Target, a response regulator receiver domain-containing protein from Bacteroidota: MEKKIFLLADDDMDDRGMFCEALEIIDNNIVCHAVSDGRDALHALNSLNTKPLLIFLDINMPVMNGWQCLEKIKADDRYNDIPVIIISTSSHQREMDIARNMGALCYFTKPLHFDELTDVLRIIAGNIGPELPSALKYIESGVSKYVHTFPRDNY

Starting design, a 64-residue minibinder: GMTRIVVFKYKGRPFLAMFDDDDDYADLSDDELLELAIERFMEDYGISEYPKDIKDIEFYELPN

Folding the sequences together gives this model.
Amino acid sequence: MEKKIFLLADDDMDDRGMFCEALEIIDNNIVCHAVSDGRDALHALNSLNTKPLLIFLDINMPVMNGWQCLEKIKADDRYNDIPVIIISTSSHQREMDIARNMGALCYFTKPLHFDELTDVLRIIAGNIGPELPSALKYIESGVSKYVHTFPRDNY
Amino acid sequence: GMTRIVVFKYKGRPFLAMFDDDDDYADLSDDELLELAIERFMEDYGISEYPKDIKDIEFYELPN
């Protein structure tokens, strides 16, 4: 059985640990491939035998930040179809506008608590594929204040 | 301080350039920043000819 890969780029060791622990609890068939910056994320995309189903990018990382990484992913025909979720500690409208214009699927502010993270990730993990955009709108509408979706007419 | 950001699209693909709170960037116009962003685009992707179809240009300022 082929594993489902979620790629996470985040320079905070505790945040990486929390994400991967949440995914392990949710589904043993999900591999949380976590890296500390955008360069290592691109390297992972190039070296993995199976494309990730989903990429989470923190904005503020050393070496290559999340914006730079998102740009490289969307410029590469091999990977530009992988959905990318931008992660941030803030919900400023200008950052959400940038994420939308750069082709991210949605904008995710980091929850303070593990249960809040697990609630969101469970729904995402259960709805990978064509239903993911609808699942994200469902999360935004009533499950979590941390998910911010975009209009899809420009996508 | 403030980080200035230029976003544009070329052949449907987005590009982003960030100009951190360095004194060299503080007094530049949006047009001057765009030219720097295009130069970085050309360097990053190995483009030798000035790109003619730059579209959807946006400028942002974010606190850093």

The site lay mainly on two helical stretches of the target, W67 to A75 and R94 to M102. Binder strand 2 ran along the first, with R13 against target A75, F15 against E71 and M18 against W67. Binder P14 and L16 bridged the two stretches and joined V7, from strand 1, around target M102. On binder strand 3, Y60, E61 and L62 met the target between R94 and N101, while D44 and Y45 on binder helix 1 made polar contacts with target K72 and E71, respectively.

All structures and effects on binding were computed, so they are plausible estimates rather than measurements. Each trial was compared with the best design up to that point, called the parent sequence.

## Trial 1: M2->R, P14->K, L62->P

Together, M2->R, P14->K and L62->P ranked far worse than the starting design, and no reliable complex was predicted. Binder M2 had only grazed target R94, but P14 had rested on target K74 and M102, and L62 on R94, E95 and I98. Lost packing or a proline distorting strand 3 could have been responsible, though the mutations were not separated.

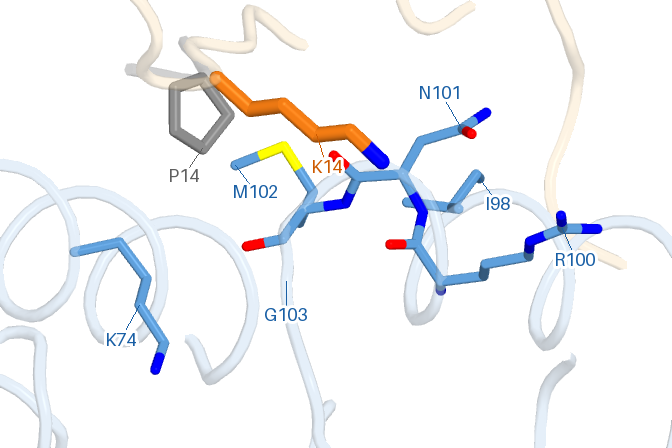
P14->K overlaid on the earlier pose near target K74 and M102, with the old side chain gray, the new one orange and target residues blue. Each close-up shows one of several predicted models, with close polar atoms joined by dashes; the text follows the consensus of the predictions, so the two can differ.

## Trial 2: R13->K

R13->K strengthened predicted binding and was carried forward. Like arginine, lysine lay against target A75 and hydrogen-bonded to its backbone, but it added a salt bridge to D77 in a target loop. Binder L16 also gained a backbone hydrogen bond to target E71. The shorter side chain probably placed its positive charge better for the aspartate.

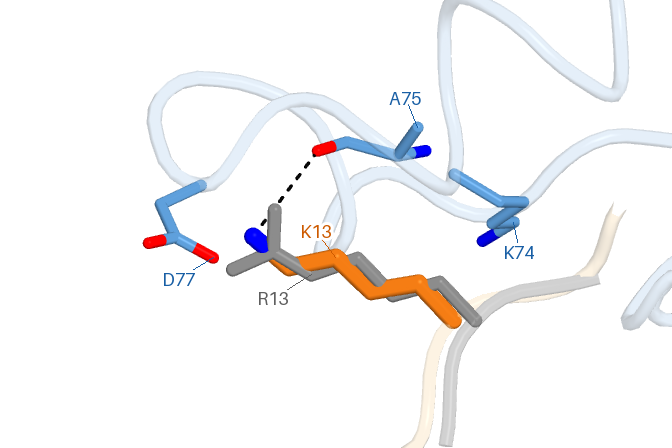
R13->K beside target K74, A75 and D77.

## Trial 3: L16->A

With L16->A, computed binding went down sharply, and the binder could not be placed with confidence. The leucine had spanned target W67 and M102. A lone methyl group probably left a gap between these hydrophobic side chains.

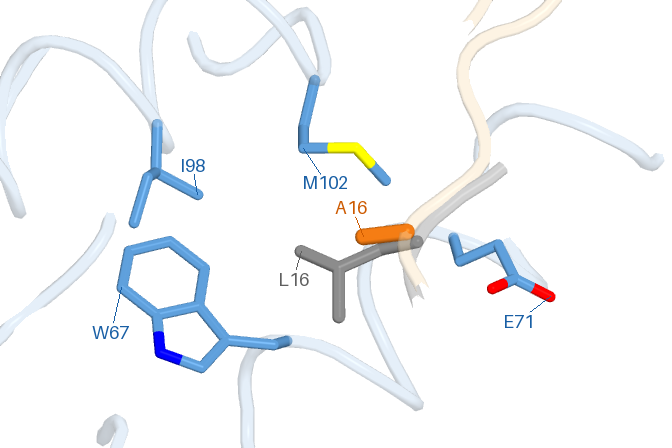
L16->A overlaid on the earlier pose, with target W67, E71 and M102.

## Trial 4: K13->E

K13->E was expected to reduce affinity greatly. No dependable binding mode emerged, but the mutation reversed the charge that had paired with target D77, so repulsion between the two acids was a likely cause.

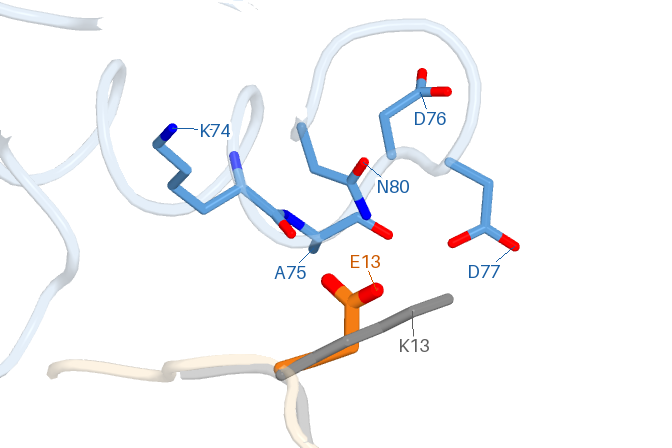
K13->E overlaid on the earlier pose, with target A75, D76 and D77.

## Trial 5: V7->A

V7->A left predicted binding about unchanged and was not kept. Valine had sat against target M102, which alanine hardly reached. Binder K9 gained a hydrogen bond to the backbone of target N101, while binder K13 lost its own to target A75. These changes may have offset one another.

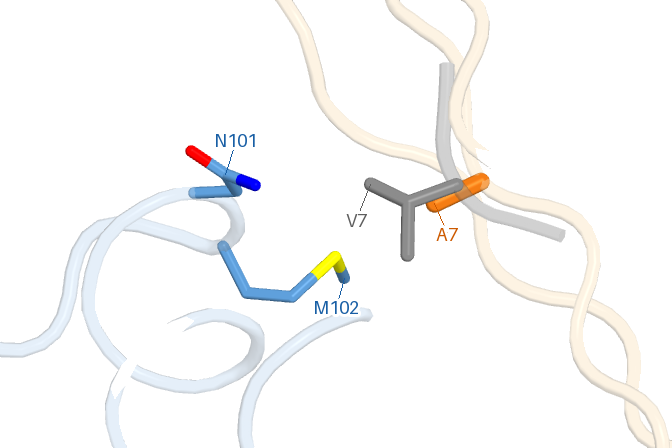
V7->A beside target N101 and M102.

## Trial 6: M18->L

M18->L ranked worse than the parent sequence. Methionine had leaned on target W67, whereas leucine lost that contact and only brushed target N65. Its shorter, branched side chain apparently missed the indole ring and offered nothing in exchange.

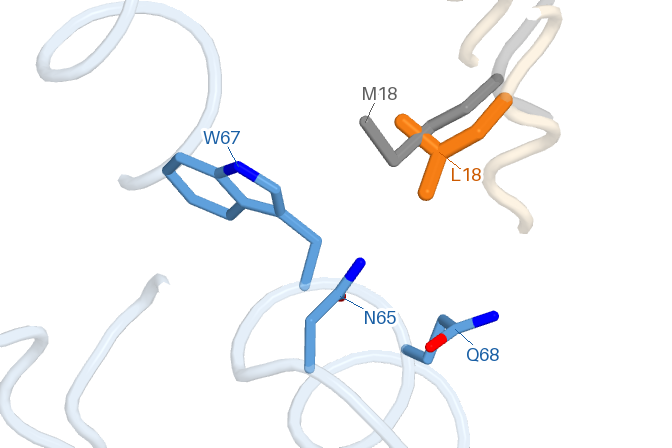
M18->L near target N65, W67 and Q68.

## Trial 7: K13->L

K13->L made predicted binding much weaker and left the binder's placement uncertain. Leucine could supply neither the side-chain hydrogen bond to target A75 nor the salt bridge to D77. This suggested that losing the positively charged donor was costly even without an acid in its place.

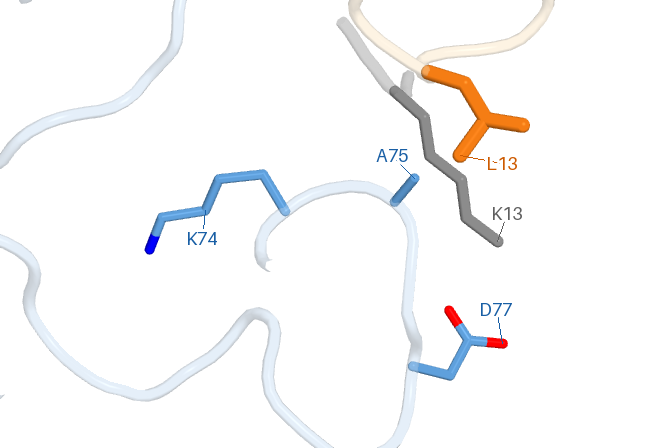
K13->L with target K74, A75 and D77.

## Trial 8: P14->Y

The P14->Y variant ranked far worse and yielded no convincing complex. Proline had fitted against target K74 and M102. Tyrosine may have been too bulky there, or strand 2 may have depended on proline's constrained backbone. Either reading also fitted the lysine in trial 1.

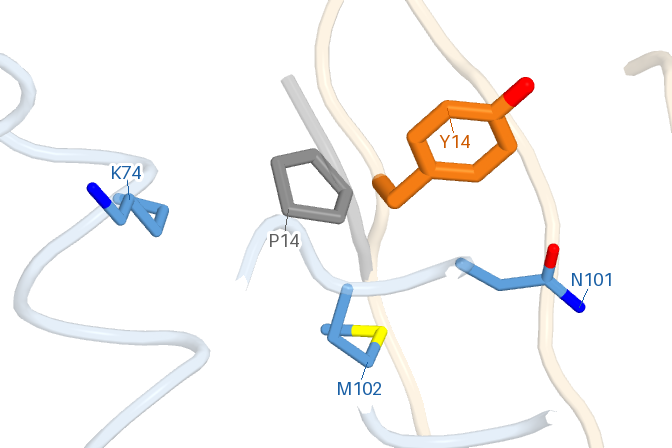
P14->Y near target K74, N101 and M102.

## Trial 9: M18->E

M18->E was expected to enhance affinity, and the variant became the parent sequence. Glutamate traded methionine's contact with target W67 for a hydrogen bond to N65 in a target loop. Leucine had also lost W67 but could not bond to the asparagine through its side chain, so the polar contact plausibly made the difference.

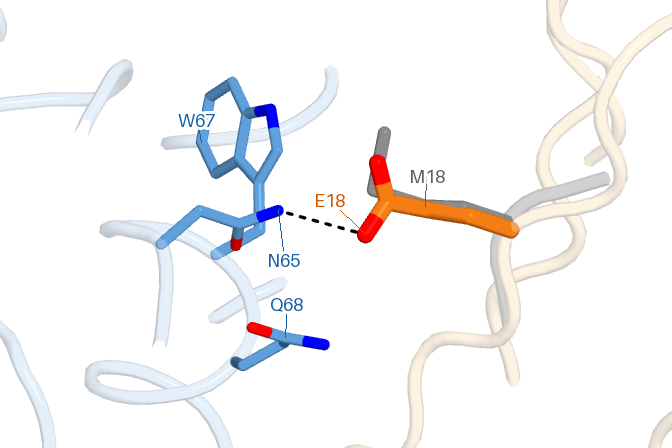
M18->E near target N65, W67 and Q68.

## Trial 10: F15->Y, L16->I, E58->L

Computed binding went up with F15->Y, L16->I and E58->L, and all three were carried forward. Binder Y15 lay against target E71, as phenylalanine had. Binder I16 retained the contacts with target W67 and M102, and packed against E71 in place of the earlier backbone hydrogen bond. On strand 3, L58 settled against target N101, which glutamate had scarcely reached, and binder Y60 gained a hydrogen bond to target D97. A closer fit along both strands was a reasonable explanation, but no single mutation could be credited.

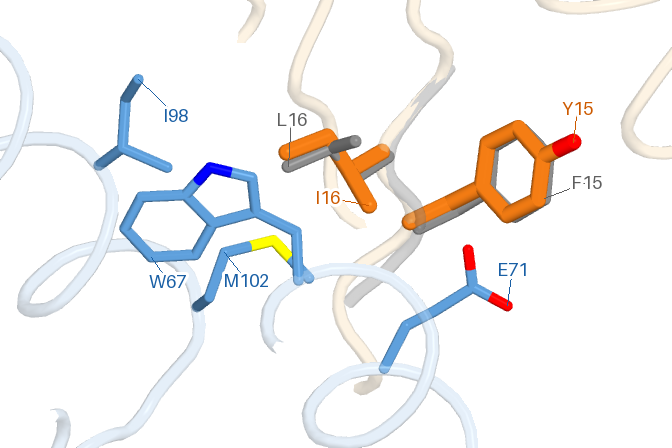
L16->I and F15->Y with target W67, E71, I98 and M102.

## Trial 11: K9->E, E18->K, E61->P

Combining K9->E, E18->K and E61->P greatly weakened predicted binding, leaving no trustworthy pose. Binder K9 had made only glancing contact with target N101, but E18 had hydrogen-bonded to target N65, and the E61 backbone to target R94. Charge reversal or proline's backbone restriction might have disrupted those bonds, although individual effects remained unresolved.

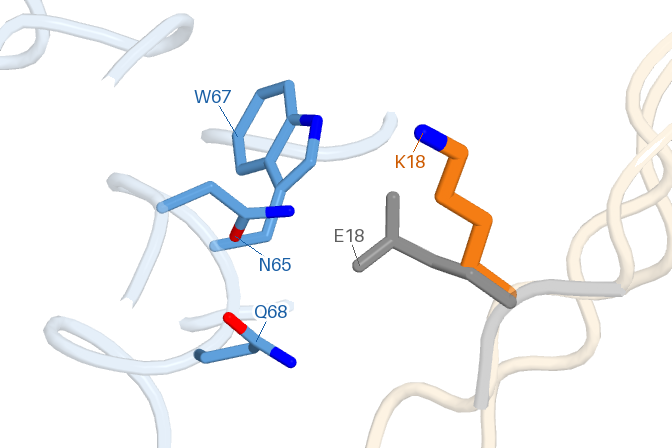
E18->K overlaid on the earlier pose, with target N65, W67 and Q68.

## Trial 12: V7->R

V7->R ranked far worse, with no reliable bound arrangement. The valine had contacted the nonpolar side chain of target M102. Since alanine had been tolerated in an earlier parent sequence, arginine's bulk and charge were likelier causes than the loss of valine itself.

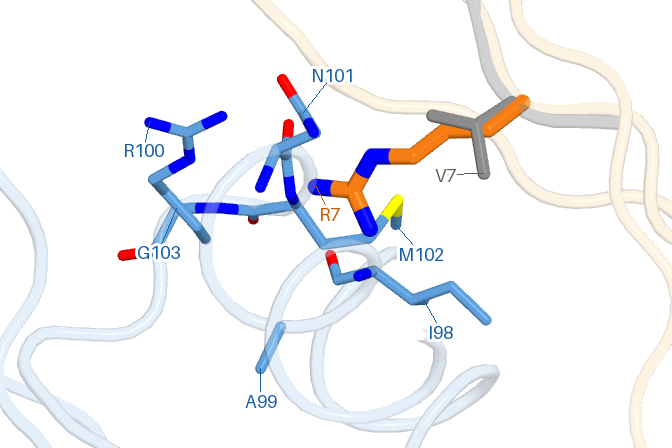
V7->R overlaid on the earlier pose, with target I98, N101 and M102.

## Trial 13: F41->L

F41->L ranked about level with the parent sequence, which was retained. Neither side chain at this position in binder helix 1 made a persistent target contact, which probably explained the neutral result.

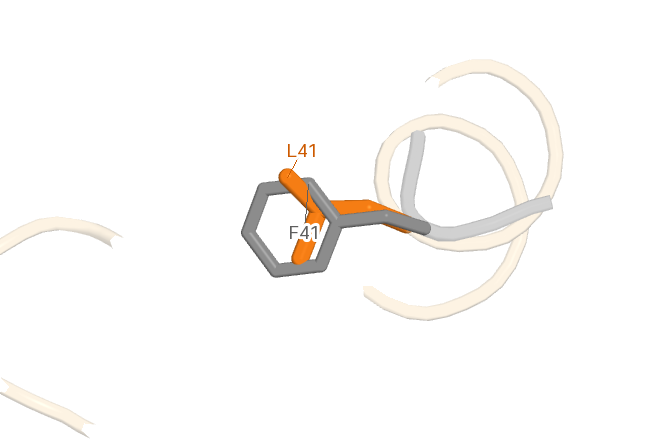
F41->L, with no target residue close enough to be drawn.

## Trial 14: V7->A, Y60->M, E61->D

Computed binding went down steeply with V7->A, Y60->M and E61->D, and the complex was poorly defined. Binder Y60 had hydrogen-bonded to target D97 and N101 while lying against D97 and I98. Its loss was the leading suspect, because V7->A alone had been neutral earlier and binder E61 had bonded through its backbone. The trial did not isolate it, however.

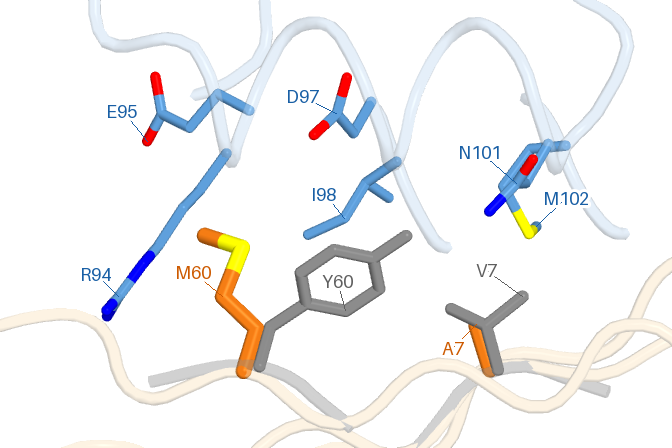
Y60->M and V7->A with target D97, I98, N101 and M102.

## Trial 15: E18->K, Y60->F, E61->Q

The set E18->K, Y60->F and E61->Q was expected to reduce affinity severely, and its contacts could not be assigned. Phenylalanine kept the ring but lacked a hydroxyl for target D97 and N101, while lysine reversed the charge beside target N65. Either could have mattered, as could the glutamine near target R94.

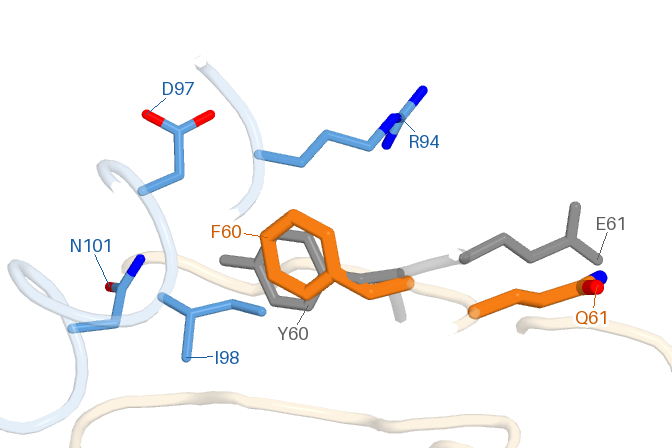
Y60->F and E61->Q with target R94, D97, I98 and N101.

## Trial 16: K9->E, Y15->F, Y60->E

Predicted binding was far weaker after K9->E, Y15->F and Y60->E, with no well-defined pose. Binder E60 removed an aromatic ring and probably brought a negative charge close to target D97. That effect could not be separated from the charge reversal at binder position 9 or the return of phenylalanine beside target E71.

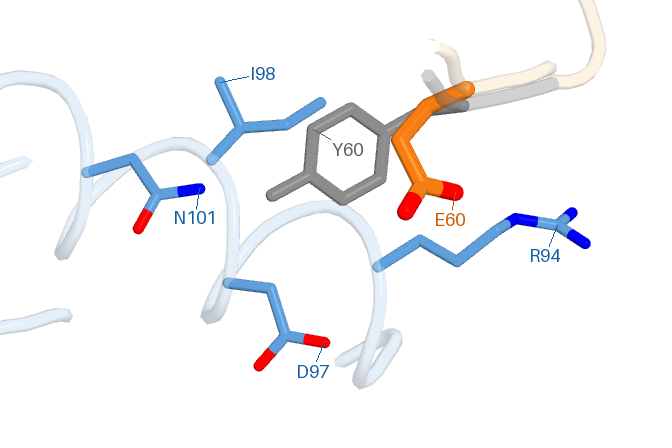
Y60->E near target R94, D97, I98 and N101.

## Final design and target preferences

The best design came from trial 10 and carried R13->K, F15->Y, L16->I, M18->E and E58->L. It ranked far better than the starting design, and its interface was predicted with confidence.

Final sequence: GMTRIVVFKYKGKPYIAEFDDDDDYADLSDDELLELAIERFMEDYGISEYPKDIKDILFYELPN

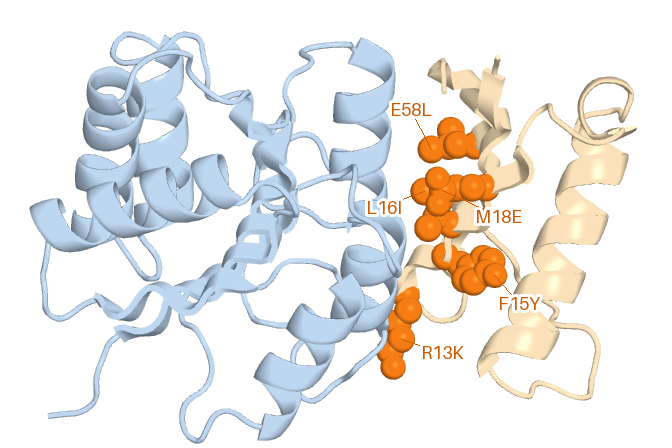
The final complex, with the target pale blue, the binder pale orange and side chains that differ from the start as orange spheres.

The predictions favored a hydrophobic center flanked by polar contacts. On binder strand 2, this meant isoleucine or leucine at 16 across target W67 and M102, proline at 14 against target K74 and M102, lysine at 13 for target A75 and D77, and glutamate at 18 for target N65. An aromatic residue at binder position 15 and the untested Y45 engaged target E71. On strand 3, the favored design held tyrosine at 60 for target D97, I98 and N101, leucines at 58 and 62, and a backbone bond from 61 to target R94, although these positions were only ever mutated in combination.

The predictions disfavored acidic or nonpolar replacements at binder position 13, a bulky residue at 14, alanine at 16, leucine at 18, and arginine at 7, where small nonpolar side chains fitted. Combinations that replaced binder Y60 or put proline into strand 3 also ranked far worse.